Fitting a minibinder to a deazaflavin-dependent oxidoreductase

This site sets several kinds of chemistry side by side: helices rich in leucine and valine, loops with exposed backbone and hydroxyl groups, and positively charged arginines. The problem is to complement them all with one small protein. The target is a nitroreductase-family, deazaflavin-dependent oxidoreductase from Actinomycetes, and the binder has 78 residues and three helices. Every structure and binding effect described here is computed rather than measured.

Target sequence: MNAVTVTRPPAAVVRLLNPAVLAALRTPLGGPLGRSVLVLRFTGRRTGRRYRVPVTAHRWDDGLMVLTSAPWRVTFRGGRDVDVTFEGRTTPMRGVLVEYARTVAETYAKRIEELGPEQAQRRLGLKFAAGRTPTVDELVAAVEREHLSVLWLKPR

Starting binder: MTLEEKVEKSKERAEKLSERLEKILENGDADPDDSDSLGLYFLIADILYEIVEPLPGENPELVEAAIEAIDEFYDALE

Folding the sequences together gives this model.
């Protein structure tokens, strides 16, 4: 039994809700939502597909970061330019994907401690089998199994 | 319908939206494609509820936008 699992919404839900999120950001809701939600605008390396991905914005040190296990994250291996819409402004940035299991696990652990275990499950899309804060070792196992990652966003 | 009646209906729908997201969280991955959006949707639902919860007299334009967004998200999860 895995101590930490990632809960993923059905693909159909994402296809319906993400356009609604993007639309809401263009209304007066763009103020309150734009302080917590950012939009990644980039092109996939292999397919040329244009992505407009709304994600939760996390602040880390002197920049922004994204916590994700989504398939599109692989575009950022080795670094990639990305336009980031945040707080009503679109800024050219560089995205650097971090996949090292202990580094990712420690980043998640810090967010889980900040939120508390009940809210962290909601806000990070996680289930904790014991109903308590997982250990870093348990998170390392989840990072490796579920492909959790951190995308650092820096101005360019 | 008065703005107060719209607000009360929207609060109910926002609560139902959050309940539906809780059921997705409890039930695990049924059809995994994009693994990280659930947390985003909880965040948005919380923000929208907070916008419509107080009396709407201070920012009616924002409240109306939140009512419309709650309806859109609610309908998408039906």
């Amino acid at each position: 039994m895995n101590a930490v699992t990632v809960t993923r919404p059905p693909a159909a839900v994402v296809r319906l809700l993400n356009p609604a999120v993007l639309a809401a950001l263009r209304t007066p809701l763009g103020g309150p939502l734009g302080r917590s939600v950012l939009v990644l605008r980039f092109t996939g390396r292999r397919t040329g597909r244009r992505y407009r991905v709304p994600v939760t914005a996390h602040r880390w040190d002197d920049g922004l970061m994204v916590l994700t296990s989504a398939p599109w994250r692989v575009t950022f291996r080795g670094g990639r330019d990305v336009d980031v819409t945040f707080e009503g402004r679109t800024t050219p940035m560089r995205g650097v994907l971090v996949e090292y299991a202990r580094t990712v696990a420690e980043t998640y652990a810090k967010r889980i401690e900040e939120l508390g275990p009940e809210q962290a499950q909601r806000r990070l899309g996680l289930k904790f089998a014991a109903g308590r804060t997982p250990t870093v070792d348990e998170l390392v196992a989840a990072v490796e199994r579920e492909h959790l990652s951190v995308l650092w966003l820096k101005p360019r | 319908m008065t703005l107060e009646e719209k607000v009360e209906k929207s609060k109910e729908r926002a609560e139902k939206l959050s309940e539906r997201l809780e059921k997705i969280l409890e039930n695990g991955d049924a059809d995994p494609d994009d693994s990280d959006s659930l947390g985003l949707y909880f965040l948005i639902a919380d923000i929208l509820y907070e916008i419509v919860e107080p009396l709407p007299g201070e920012n009616p334009e924002l409240v109306e936008a939140a009512i419309e967004a709650i309806d859109e998200f609610y309908d998408a999860l039906e």

Each trial makes a mutation in the reference, the best design so far, which is initially the starting binder. Target residues are marked as such; all others belong to the binder.

1. What does aspartate 36 to threonine do? Result: It is predicted to destabilize the complex greatly. Asp36, in the loop after the first helix, hydrogen-bonds to target Thr68 and Ser69, including the latter's backbone. The variant has no reliable placement, perhaps because a hydroxyl cannot replace the carboxylate in that network.

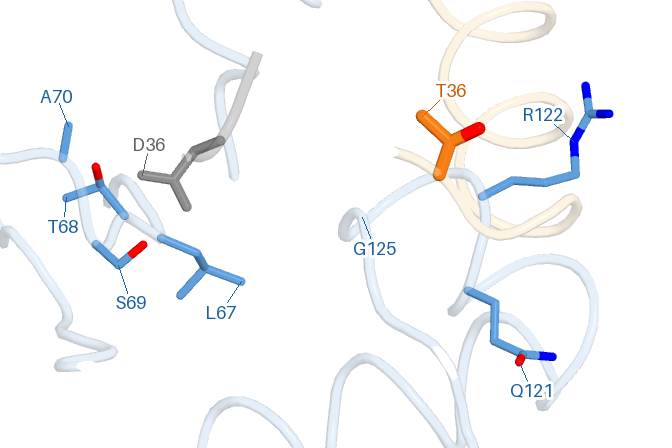
Aspartate 36 (gray) to threonine (orange), overlaid on the reference pose near target Thr68 and Ser69 (blue). Throughout, dashed lines are the polar contacts of just the one model drawn; the text counts only contacts that most of the models share.

2. How does aspartate 29 to glutamine fare? Result: The variant is much less likely to bind, by the model. Loop residue Asp29 only grazes target Arg8, yet the neutral replacement leaves the binding position uncertain. Lost charge attraction may contribute, but so faint a contact explains little.

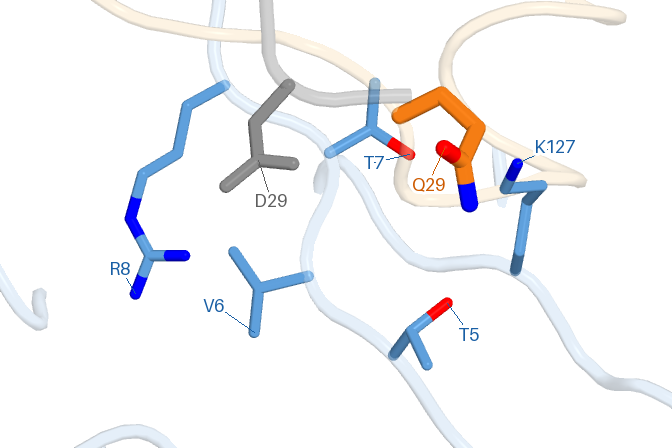
Aspartate 29 to glutamine, overlaid near target Thr7 and Arg8.

3. What follows from glutamate 22 to lysine? Result: Predicted binding is about the same, and the reference stays. Glu22, on the first helix, forms a salt bridge with target Arg122, whereas lysine finds no lasting partner. Asp36 also loses a hydrogen bond to target Ser69. New hydrogen bonds may compensate, from Asp33 to target Arg8 and from Asp34 to target Thr68 and Ser69.

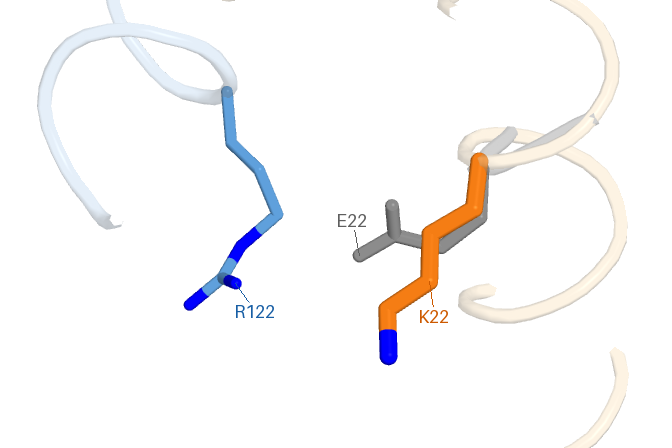
Glutamate 22 to lysine, beside target Arg122.

4. What about glutamate 22 to phenylalanine? Result: This is expected to hurt badly. A ring replaces the acid that pairs with target Arg122, and no dependable arrangement emerges. Since lysine is tolerated, the bulky hydrophobic ring is a likelier cause than the missing salt bridge.

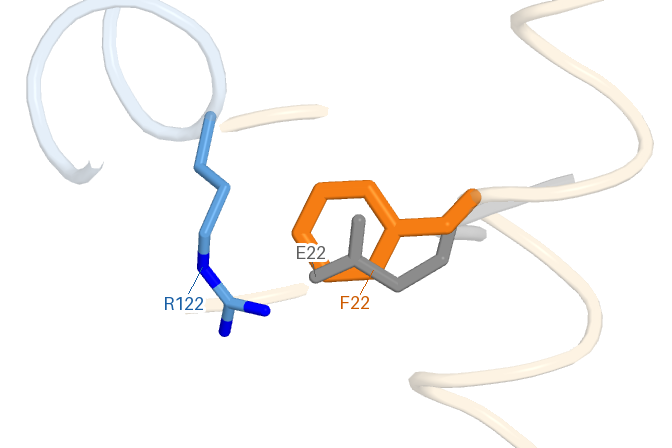
Glutamate 22 to phenylalanine, overlaid beside target Arg122.

5. What is the effect of aspartate 46 to isoleucine? Result: The variant is predicted to bind far more weakly. Asp46, on the second helix, forms salt bridges with target Arg122 and Arg123. With isoleucine the binder cannot be placed reliably, plausibly because those arginines lose a shared counter-charge.

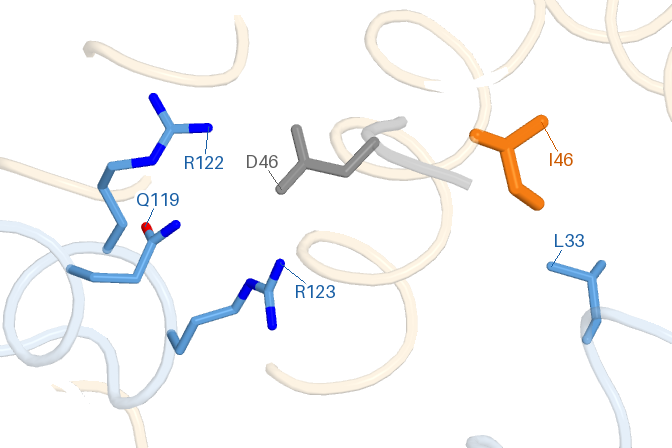
Aspartate 46 to isoleucine, overlaid near target Arg122 and Arg123.

6. How does aspartate 31 to methionine turn out? Result: It is expected to hurt severely. Asp31 lies in the loop, just brushing target Pro9, Pro10 and Ala11, and the variant has no well-defined position. These light contacts do not explain the loss; aspartate may help shape the loop.

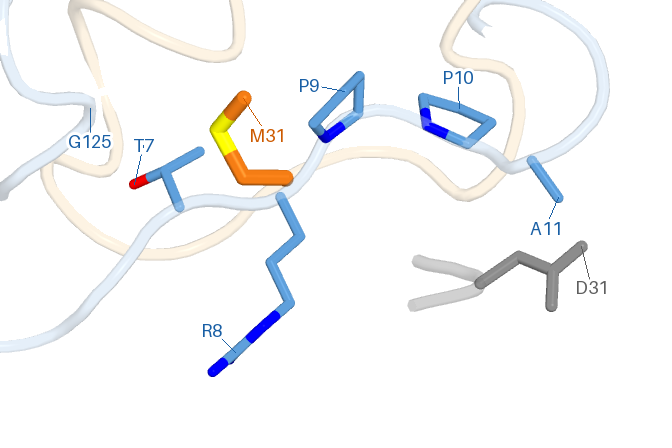
Aspartate 31 to methionine, overlaid near target Pro9, Pro10 and Ala11.

7. What does aspartate 36 to isoleucine bring? Result: By the model, binding becomes far less likely. Isoleucine's side chain cannot reproduce the hydrogen bonds to target Thr68 and Ser69, and placement is uncertain. Both replacements tried here are neutral and branch near the backbone, so charge, shape or both may matter.

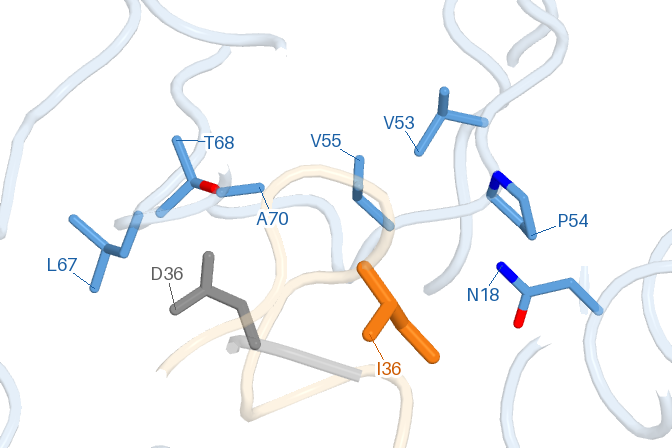
Aspartate 36 to isoleucine, overlaid near target Leu67, Thr68 and Ala70.

8. What happens with leucine 43 to glycine? Result: The design is predicted to bind more weakly. Leu43, on the second helix, rests against target Ser36, Thr56 and Arg123; glycine scarcely reaches that arginine. Tyr41 and Ile44 gain packing while Leu25 and Leu38 lose some. Glycine probably leaves a gap and may loosen the helix.

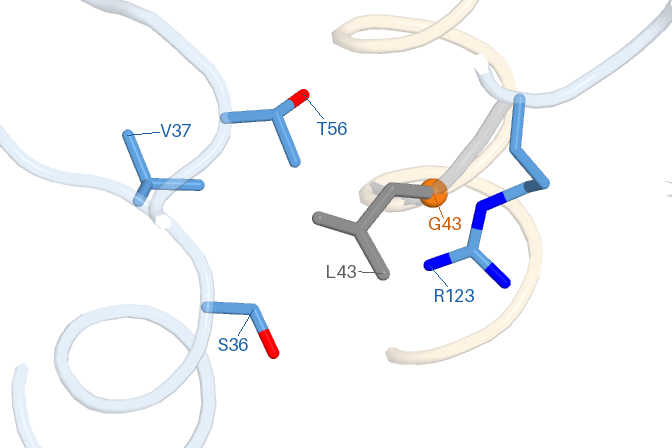
Leucine 43 to glycine, with target Ser36, Thr56 and Arg123.

9. What about leucine 43 to tryptophan? Result: It is predicted to destabilize the complex strongly. Tryptophan still meets target Arg123 but loses target Ser36 and Thr56. Asp36 also drops a hydrogen bond to target Ser69, and Leu77 leaves target Leu17. Together with glycine, this suggests a space suited to a medium-sized side chain.

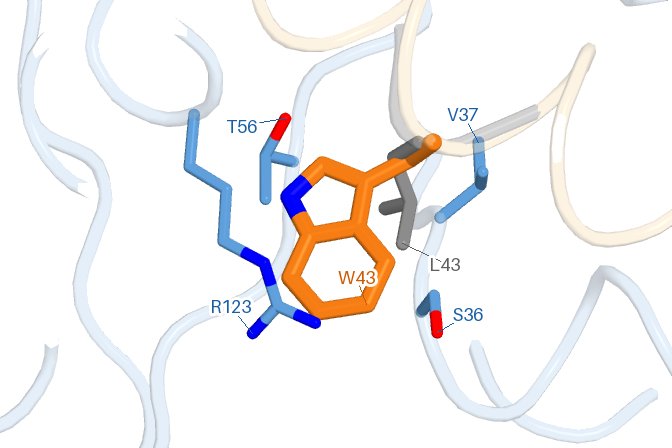
Leucine 43 to tryptophan, with target Ser36, Thr56 and Arg123.

10. How does leucine 40 to phenylalanine compare? Result: The mutation is expected to hurt. On the second helix, the ring keeps leucine's contacts with target Val37, Pro54 and Val55 and adds target Val21. Ser35, Leu38 and Tyr41 gain contacts too, but Leu25 loses target Arg122, Ile44 loses target Leu33, and Asp36 loses a hydrogen bond to target Ser69. The extra bulk seems to shift the binder unfavorably.

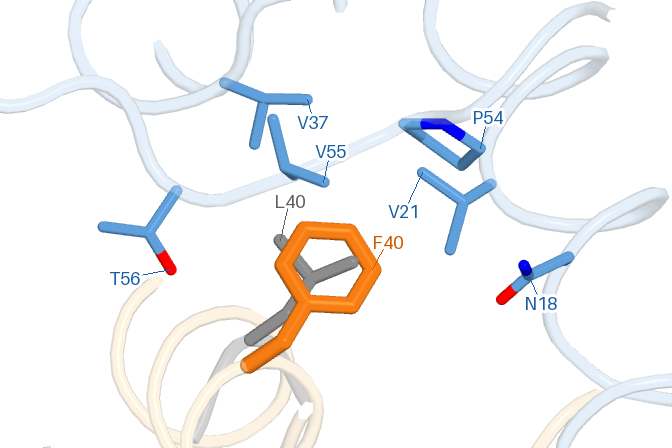
Leucine 40 to phenylalanine, among target Val21, Val37, Pro54 and Val55.

11. What does alanine 69 to leucine do? Result: The variant is predicted to bind more tightly and becomes the reference. Ala69, on the third helix, hardly reaches target Leu29, while leucine nestles against target Ala20, Ala24 and Leu29, probably filling spare hydrophobic space. Phe73 gives up target Ala20, but Ile24 gains target Pro10 and Tyr41 gains target Pro9.

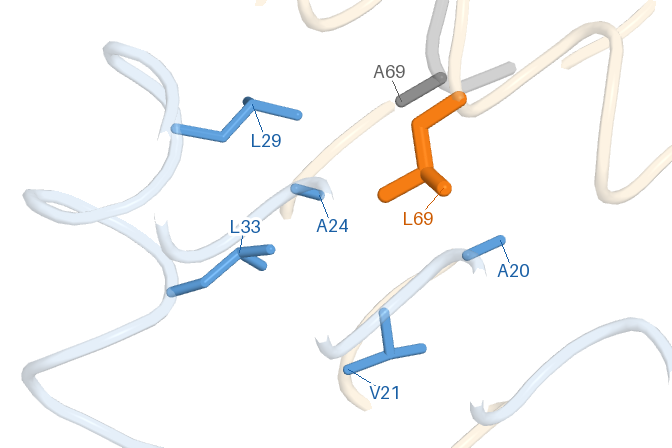
Alanine 69 to leucine, with target Ala20, Ala24 and Leu29.

12. How does aspartate 33 to serine fare? Result: It is predicted to stabilize the complex, and joins Leu69 in the new reference. Asp33 only skims target Pro71. Ser33 instead hydrogen-bonds to the backbone of target Pro9, through both backbone and side chain, and lies against target Ala11. Asp34 gains a backbone hydrogen bond with target Arg8, while Leu25 loses packing against target Thr7. The small hydroxyl side chain may let the two loops fit together.

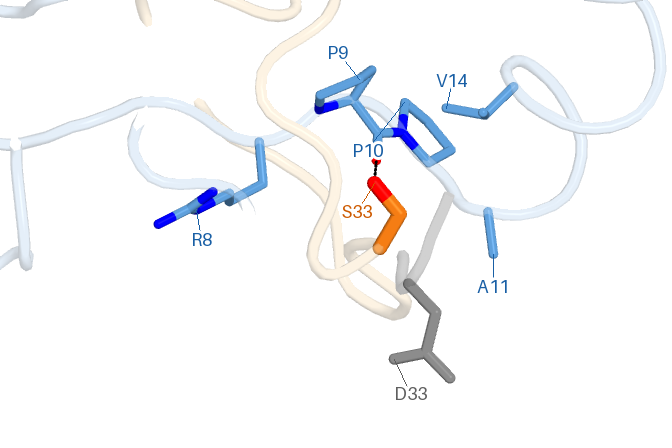
Aspartate 33 to serine, with the earlier binder overlaid on the new pose near target Arg8, Pro9 and Ala11.

13. What follows from leucine 38 to arginine? Result: The model makes binding much less likely. Leu38, early in the second helix, sits against target Thr7 and Pro9, and the variant has no trustworthy placement. A long, charged side chain may be hard to bury there, especially near target Arg8.

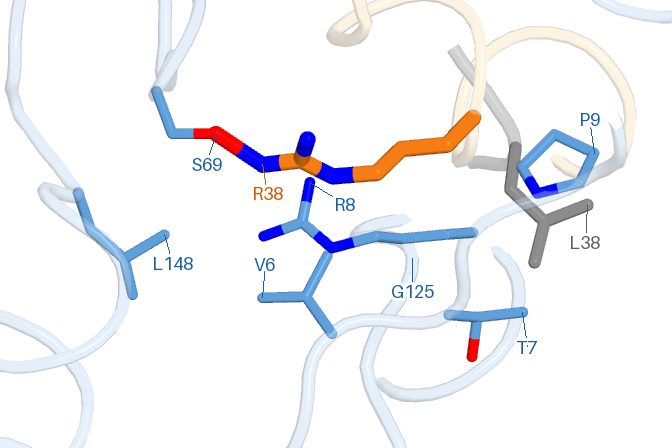
Leucine 38 to arginine, overlaid near target Thr7, Arg8 and Pro9.

14. What is the effect of glutamate 61 to serine? Result: Expected binding is essentially unchanged, so the reference stands. Either residue, on the third helix, makes only glancing contact with target Pro28, suggesting a peripheral position.

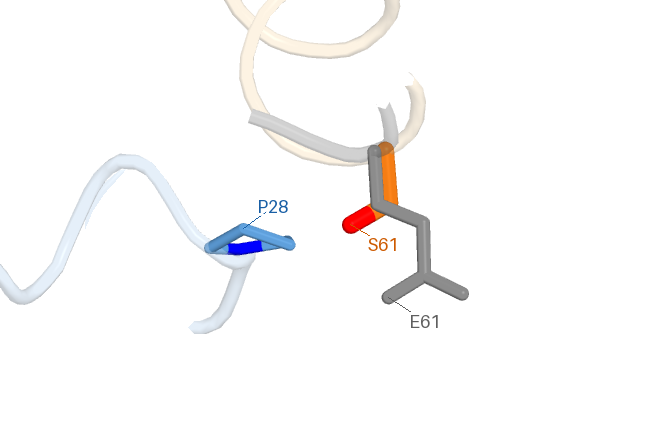
Glutamate 61 to serine, beside target Pro28.

15. What happens with serine 35 to proline? Result: The variant is predicted to bind much more weakly. Ser35 makes a backbone hydrogen bond with target Arg8 and touches target Val14; proline meets target Trp72 instead. Leu25 loses target Arg122 and Gly125, and Asp29 loses target Pro10. Proline's restricted backbone probably redirects the loop.

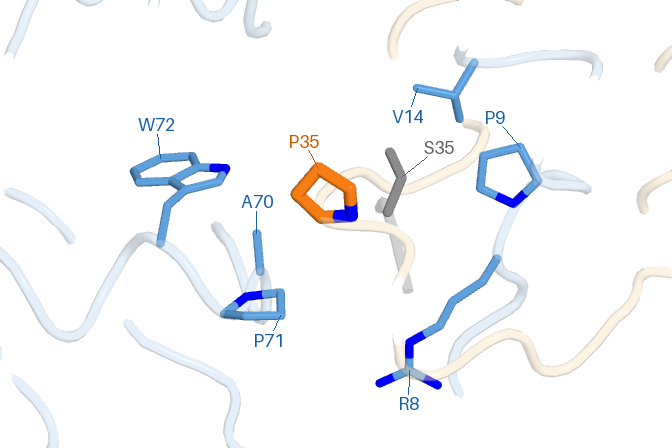
Serine 35 to proline, with target Arg8, Val14 and Trp72.

16. How does alanine 30 to glycine turn out? Result: It is expected neither to help nor to hurt, and is not kept. Neither loop residue makes sustained contact with the target, so the methyl group appears dispensable.

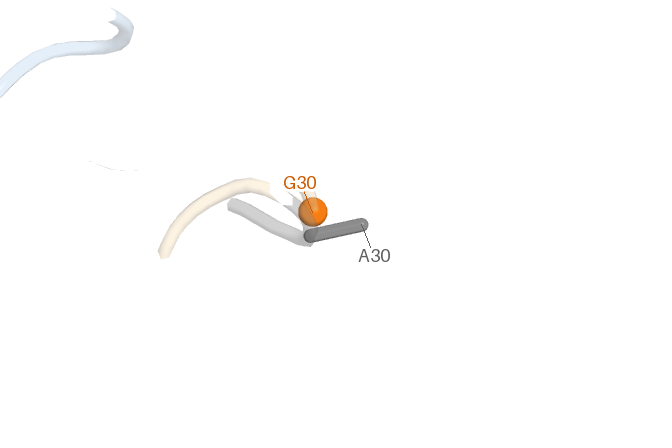
Alanine 30 to glycine, with no target residue close enough to draw.

The best design overall carries alanine 69 to leucine and aspartate 33 to serine. It is predicted to bind far more tightly than the start, with a confidently modelled interface.

Final binder: MTLEEKVEKSKERAEKLSERLEKILENGDADPSDSDSLGLYFLIADILYEIVEPLPGENPELVEAAIELIDEFYDALE

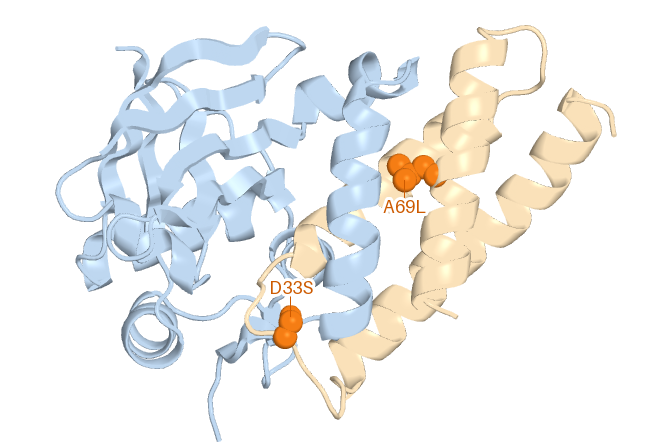
The final complex, with the target pale blue, the binder pale orange, and the Ser33 and Leu69 side chains as orange spheres.

The predictions favor a hydrophobic face with carefully sized side chains. Leucine suits positions 38, 40 and 43, and at 69 it reaches target Ala20, Ala24 and Leu29. Tyr41, Ile44 and Phe73 extend this face, though no trial tests them. Around it, the model favors Asp36 against target Thr68 and Ser69, Asp46 beside target Arg123, and serines at 33 and 35 along target Arg8 and Pro9, with Asp29 and Asp31 retained.

The same predictions argue against aromatic bulk at 22, 40 or 43, glycine at 43, arginine at 38, proline at 35, and neutral branched replacements for Asp36 or Asp46. Positions 30 and 61 appear to tolerate smaller residues, without predicted gain.